# Mutations in a nanobody designed against bacterial phospholipase D

The target was bacterial phospholipase D: MKFCLSALIVCFWLFYPGAIQAYDIGLHDTPVSVYFSPRGGAQQAIVDAIGQAKKTLYVQAYSFTSAPIAKALVDASRRGVKVEALLDKSQRKATYTGATFLKNEGIPVWIDDKHAIAHNKVMIIDGVIVVTGSFNFTKAAEEKNAENLLIIRDPGLAKLYMDNWDRHREHSEEY

The starting nanobody, numbered sequentially like the target, was: DVQLVESGGGLVQPGGSLRLSCAASESIVGDYAMAWYRQGPGEQRELVAVIFTTGNLFYADSVKGRFTISRDNAKNMVYLLMSNLRPEDTAVYYCNRIFADPWGQGTQVTVSS

All structures and binding effects described here came from computation rather than measurement.

## N56T

Binder N56, in CDR2, lay against target N104 and hydrogen-bonded to its backbone. Per the model, binding after N56T fell far below that of the starting design, which remained the incumbent. The variant could not be placed reliably on the target. The shorter, branched threonine may have been unable to reach the same backbone.

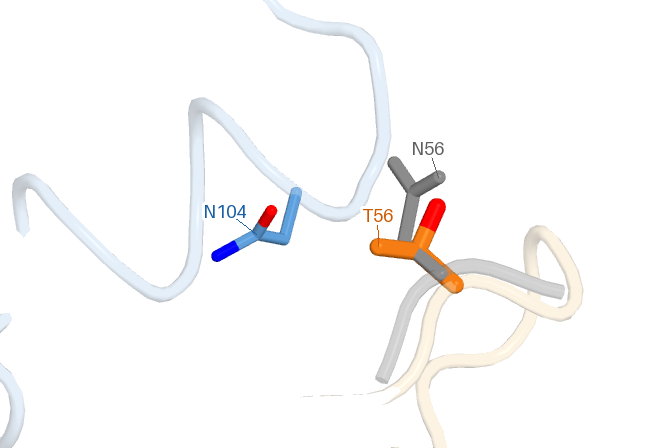
N56T beside target N104, with the old side chain in gray, the new one in orange and the target in blue. Dashes in these pictures mark polar contacts in a single prediction; the discussion ignores those that don't recur across predictions.

## F52R

Binder F52, in CDR2, contacted target Y96, F101, N104 and E105. With F52R in place, the binder was predicted to underperform the incumbent by a wide margin. No dependable binding geometry emerged. A long, charged side chain was probably hard to accommodate on this partly aromatic surface, despite the nearby glutamate.

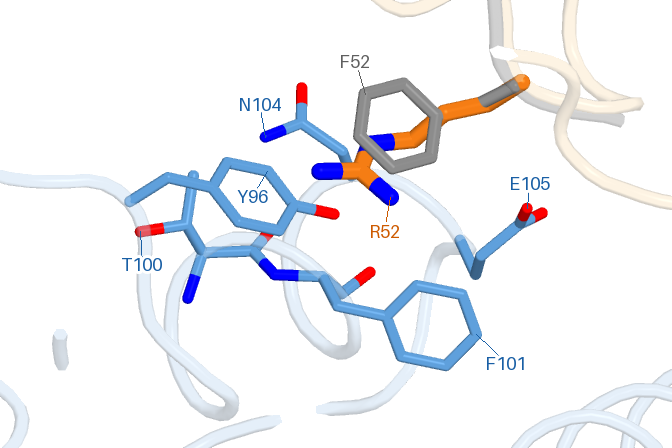
F52R, laid onto the earlier design's pose, with target Y96, T100, F101, N104 and E105.

## Y32D

Binder Y32, in CDR1, rested against target K71. As far as predicted binding went, Y32D was beneficial, and the variant became the incumbent. The aspartate formed a salt bridge with K71, and this pairing of opposite charges plausibly explained the gain over tyrosine.

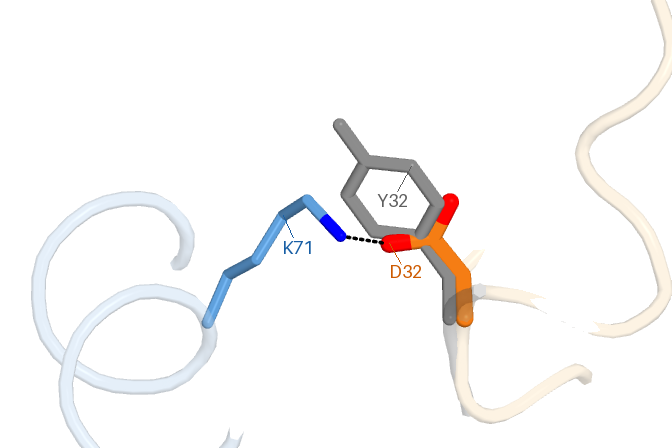
Y32D beside target K71.

## D32Q

D32Q replaced the binder's new salt-bridge partner for target K71 with a neutral amide. Modelled binding moved downward, and D32 was kept. Glutamine still touched the lysine, but apparently offered nothing to make up for the lost charge pair.

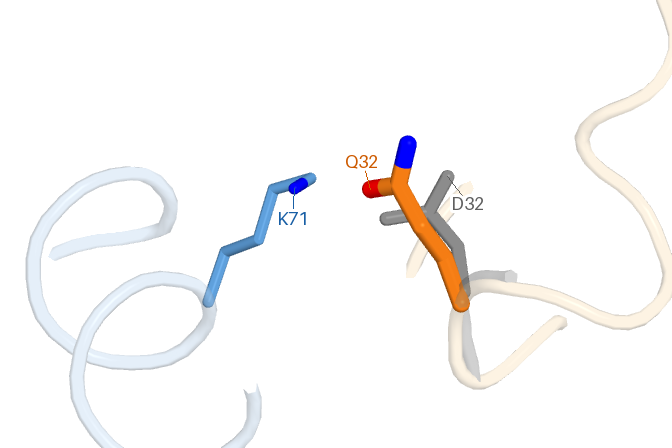
D32Q beside target K71.

## F58Y

Binder F58, in CDR2, lay against target T95, Y96 and T100. With F58Y in place, the binder roughly matched the incumbent in the predictions, and F58 stayed. Tyrosine retained only the Y96 contact, suggesting that an aromatic ring against Y96 mattered more than the flanking threonine contacts.

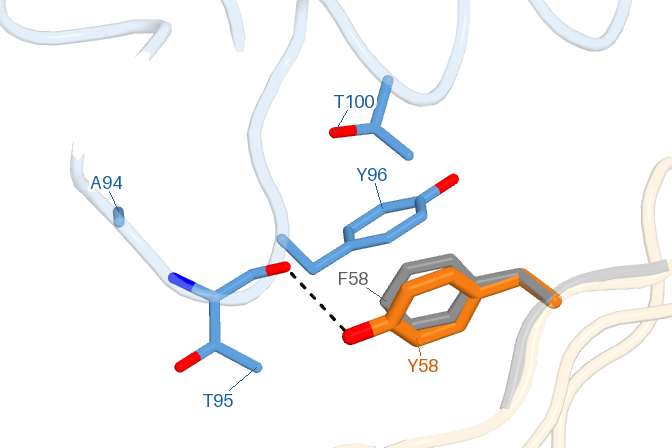
F58Y with target A94, T95, Y96 and T100.

## F99W

Binder F99, in CDR3, occupied a hydrophobic patch formed by target A67, A70, Y96 and F101. For computed binding, F99W was beneficial, and it joined Y32D in the incumbent. Tryptophan kept those contacts and also reached target T65, T97 and G98. Its larger ring system probably filled the patch more completely.

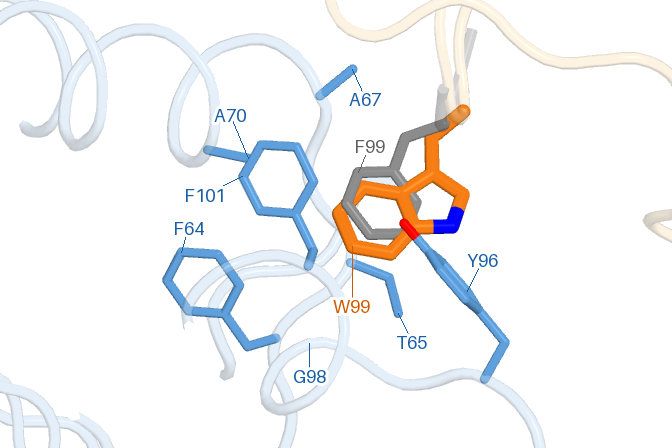
F99W with target F64, T65, A67, A70, Y96, G98 and F101.

## F58Y in the F99W background

F58Y was tried again in the updated binder, where F58 still touched target T95, Y96 and T100. Per the model, binding moved neither clearly up nor down, and the mutation was not adopted. Tyrosine contacted Y96 and T100 this time. Its hydroxyl appeared to be tolerated without adding anything useful.

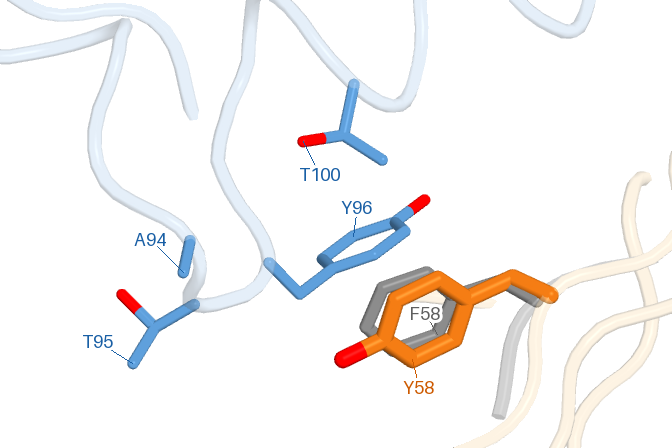
F58Y with target A94, T95, Y96 and T100.

## F52L

F52L put a branched aliphatic side chain in place of the binder ring that met target Y96, F101, N104 and E105. The variant was predicted to underperform the incumbent severely. Its position on the target was uncertain, so no contacts could explain the loss. Hydrophobicity alone did not seem sufficient here, and leucine's shape may have fitted poorly.

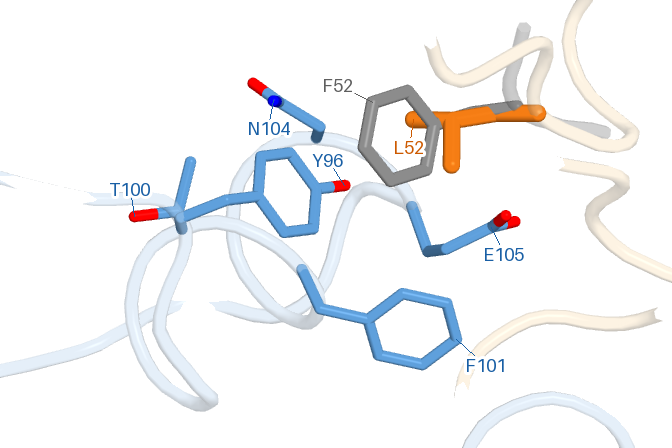
F52L with target Y96, T100, F101, N104 and E105.

## T53I

Binder T53, in CDR2, lay against target E105 and made both side-chain and backbone hydrogen bonds to it. As far as modelled binding went, T53I was detrimental. Isoleucine touched target R78 and E105 and kept the backbone bond, while binder T54 gained a backbone bond to E105. These additions apparently could not replace the bond between the threonine hydroxyl and the glutamate.

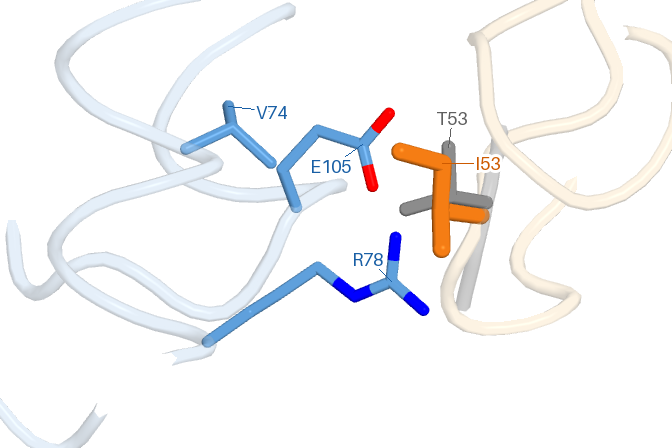
T53I with target V74, R78 and E105.

## D31S

Binder D31, in CDR1, made a backbone hydrogen bond to target K71. Computed binding after D31S declined relative to the incumbent. Serine preserved that bond, and binder T53 gained one to target R78, so the contacts did not explain the decline. Removing a negative charge near the basic K71 and R78 was a possible cause.

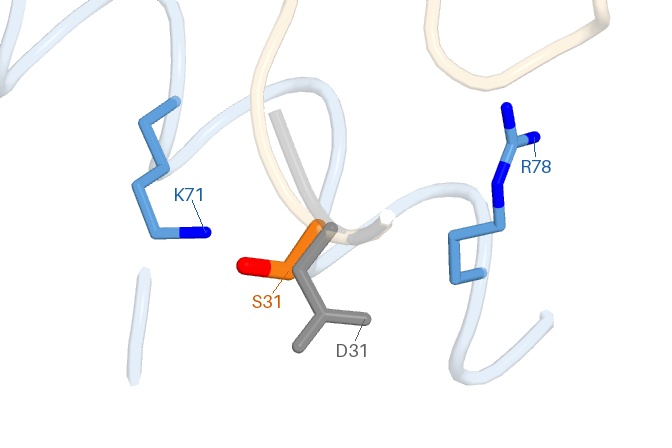
D31S with target K71 and R78.

## T54S

Binder T54, in CDR2, hydrogen-bonded to the backbone of target N104 and leaned on E105. With T54S in place, the binder was expected to underperform the incumbent. Serine kept both interactions and added a backbone hydrogen bond to E105, leaving no obvious deficit in the contacts. Threonine's methyl group may have helped to hold the loop in shape.

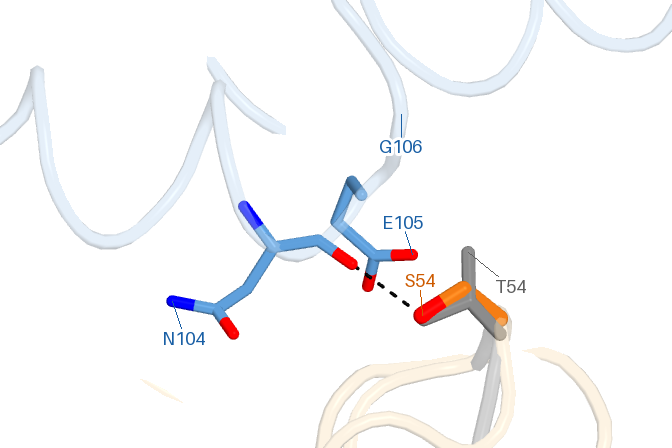
T54S with target N104, E105 and G106.

## A100K

Binder A100, in CDR3, only grazed target A67. For predicted binding, A100K was strongly detrimental. Lysine found no lasting partner on the target. Elsewhere, binder D31 lost its backbone bond to target K71, and binder V50 and W99 lost contact with target Y96 and T65, respectively. The long, charged side chain may have disturbed how the nanobody sat on the surface.

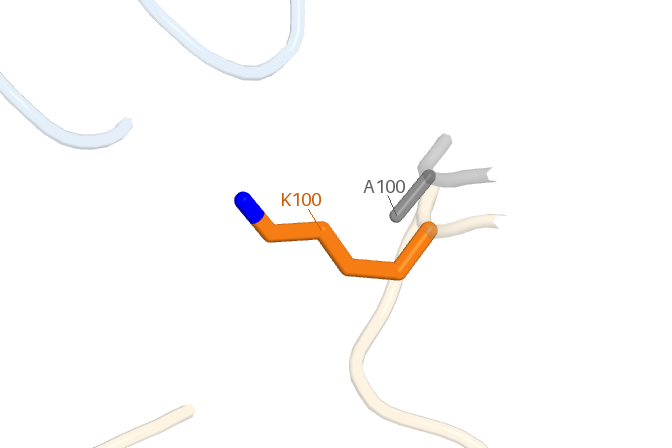
A100K, with no target residue close enough to be drawn.

## D31T

D31T revisited the binder aspartate that made a backbone hydrogen bond to target K71. Per the model, binding moved downward, and D31 was retained. Threonine only brushed K71, while binder T53 again gained a hydrogen bond to target R78. Serine and threonine both lacked the negative charge, which pointed to electrostatics as the common cause.

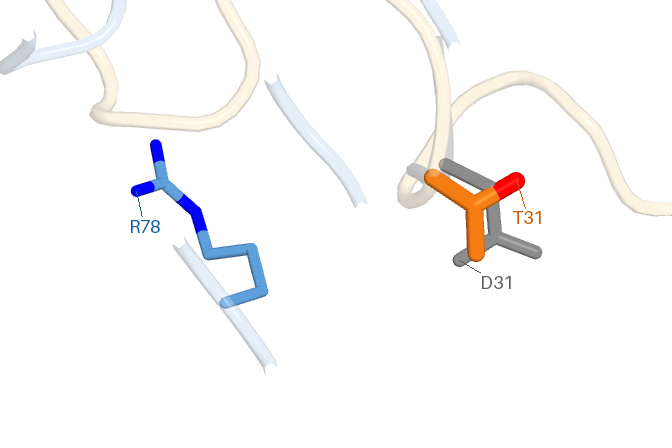
D31T beside target R78.

## F52A

F52A trimmed the binder ring that contacted target Y96, F101, N104 and E105 to a methyl group. With this mutation, the binder outperformed the incumbent in the predictions and replaced it, carrying Y32D and F99W forward. Alanine touched only N104, but binder A33 now met target F101, and binder W99 reached target F64. Removing bulk probably let neighboring residues settle closer to the target, which the larger arginine and leucine would not have allowed.

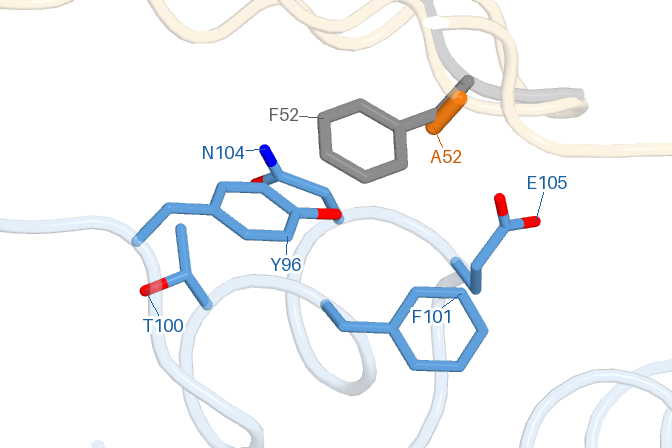
F52A with target Y96, T100, F101, N104 and E105.

## F58L

In the new incumbent, binder F58 rested on target T95 and Y96. As far as computed binding went, F58L was highly detrimental. Leucine kept only the Y96 contact. Tyrosine had earlier given up T95 without penalty, so the loss of the flat aromatic ring was the likelier explanation.

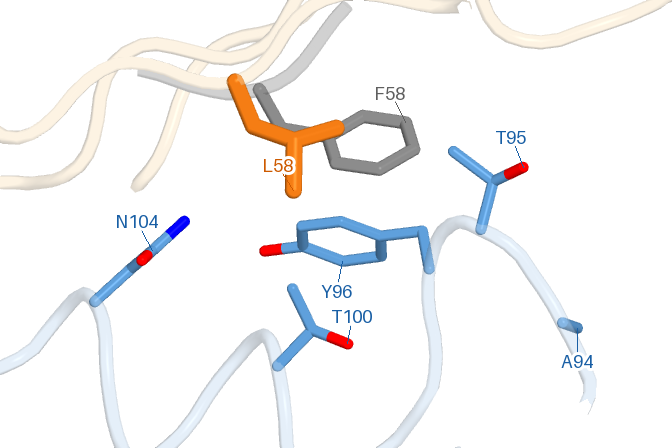
F58L with target A94, T95, Y96, T100 and N104.

## I98W

Binder I98, in CDR3, sat against target Y96 and F101. Modelled binding after I98W dropped far below that of the incumbent. The new tryptophan contacted target A67, A70, Y96 and F101, while binder W99 lost its hold on A70, Y96 and F101. The adjacent tryptophans seemed to compete for the same patch.

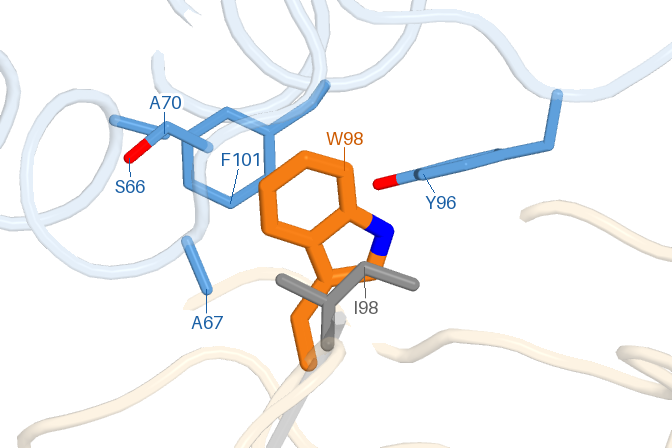
I98W with target S66, A67, A70, Y96 and F101.

## T53F

T53F placed an aromatic ring where the binder's threonine had hydrogen-bonded to target E105. The variant was predicted to underperform the incumbent greatly. The binder shifted, bringing F53 onto target K71 and F101, while binder T54 and N56 took up hydrogen bonds to E105. Binder D31 lost its backbone bond to K71 and a salt bridge that it made with target R78 in the incumbent, and binder D32 no longer lay against K71. The bulky ring, with no hydroxyl for E105, probably forced a rearrangement at the expense of CDR1.

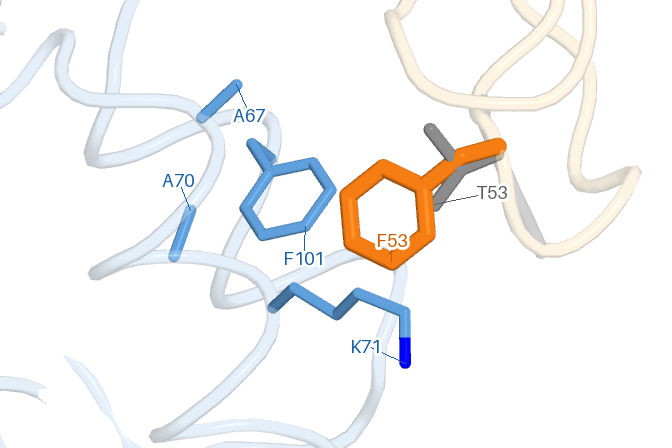
T53F, with the old binder laid onto the new pose, beside target A67, A70, K71 and F101.

## D32F

Binder D32 both lay against target K71 and formed a salt bridge with it. For predicted binding, D32F was about neutral, and D32 was kept. Phenylalanine still contacted K71. Packing along the lysine's hydrocarbon stem may have offset the lost salt bridge. The contacts did not explain why the similar tyrosine had trailed aspartate, although that comparison preceded F99W and F52A.

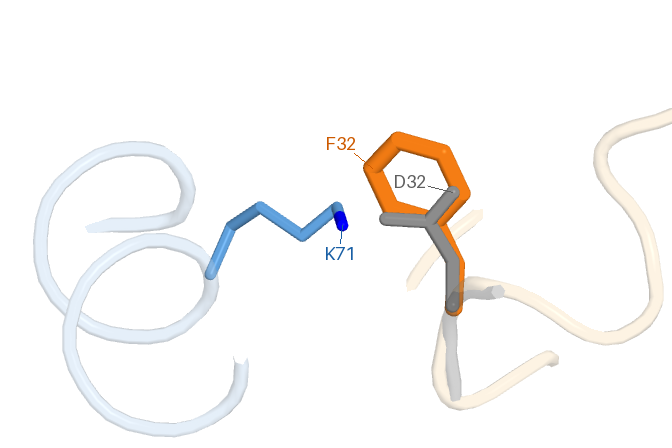
D32F beside target K71.

## The final design: Y32D, F52A and F99W

The best design overall carried Y32D, F52A and F99W: DVQLVESGGGLVQPGGSLRLSCAASESIVGDDAMAWYRQGPGEQRELVAVIATTGNLFYADSVKGRFTISRDNAKNMVYLLMSNLRPEDTAVYYCNRIWADPWGQGTQVTVSS

It was predicted to bind far better than the starting nanobody, and its interface was modelled with confidence.

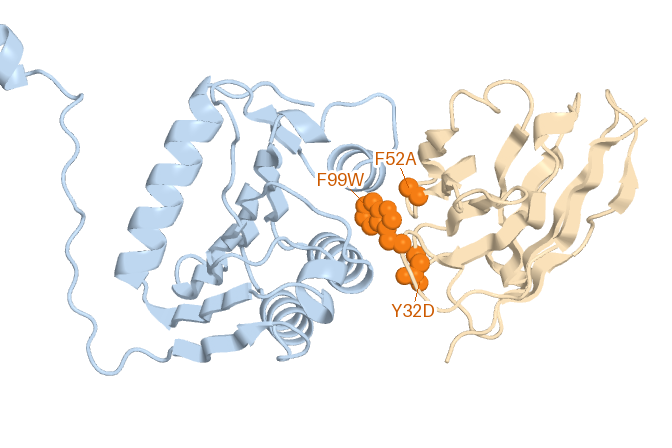
The final complex, with the target in pale blue, the binder in pale orange and the side chains changed by Y32D, F52A and F99W as orange spheres.

## What the predictions favored against this target

The predictions favored close hydrophobic packing around target Y96 and F101. Tryptophan at binder position 99 covered these residues and the adjoining patch at target F64, A67 and A70, supported by the moderately sized binder I98. Binder L47 and V50 also met Y96, as did position 58, where either phenylalanine or tyrosine served. At binder position 52, a small alanine did best, apparently by making room for contacts elsewhere.

Around this core, the predictions favored matched polar groups. Binder T53, T54 and N56 supplied hydrogen bonds to target E105 and the N104 backbone, and every replacement tried at these positions fared worse. Binder D31 and D32 paired with target R78 and K71, respectively, although phenylalanine did about as well at position 32. Binder D101 formed a salt bridge with target K139, but its contribution was not tested.

The binder changes to avoid, according to the predictions, were arginine or leucine at 52, leucine at 58, hydrophobic residues at 53, a competing tryptophan at 98 and lysine at 100. Even modest polar substitutions lowered predicted binding: serine or threonine at 31, glutamine at 32, serine at 54 and, most sharply, threonine at 56.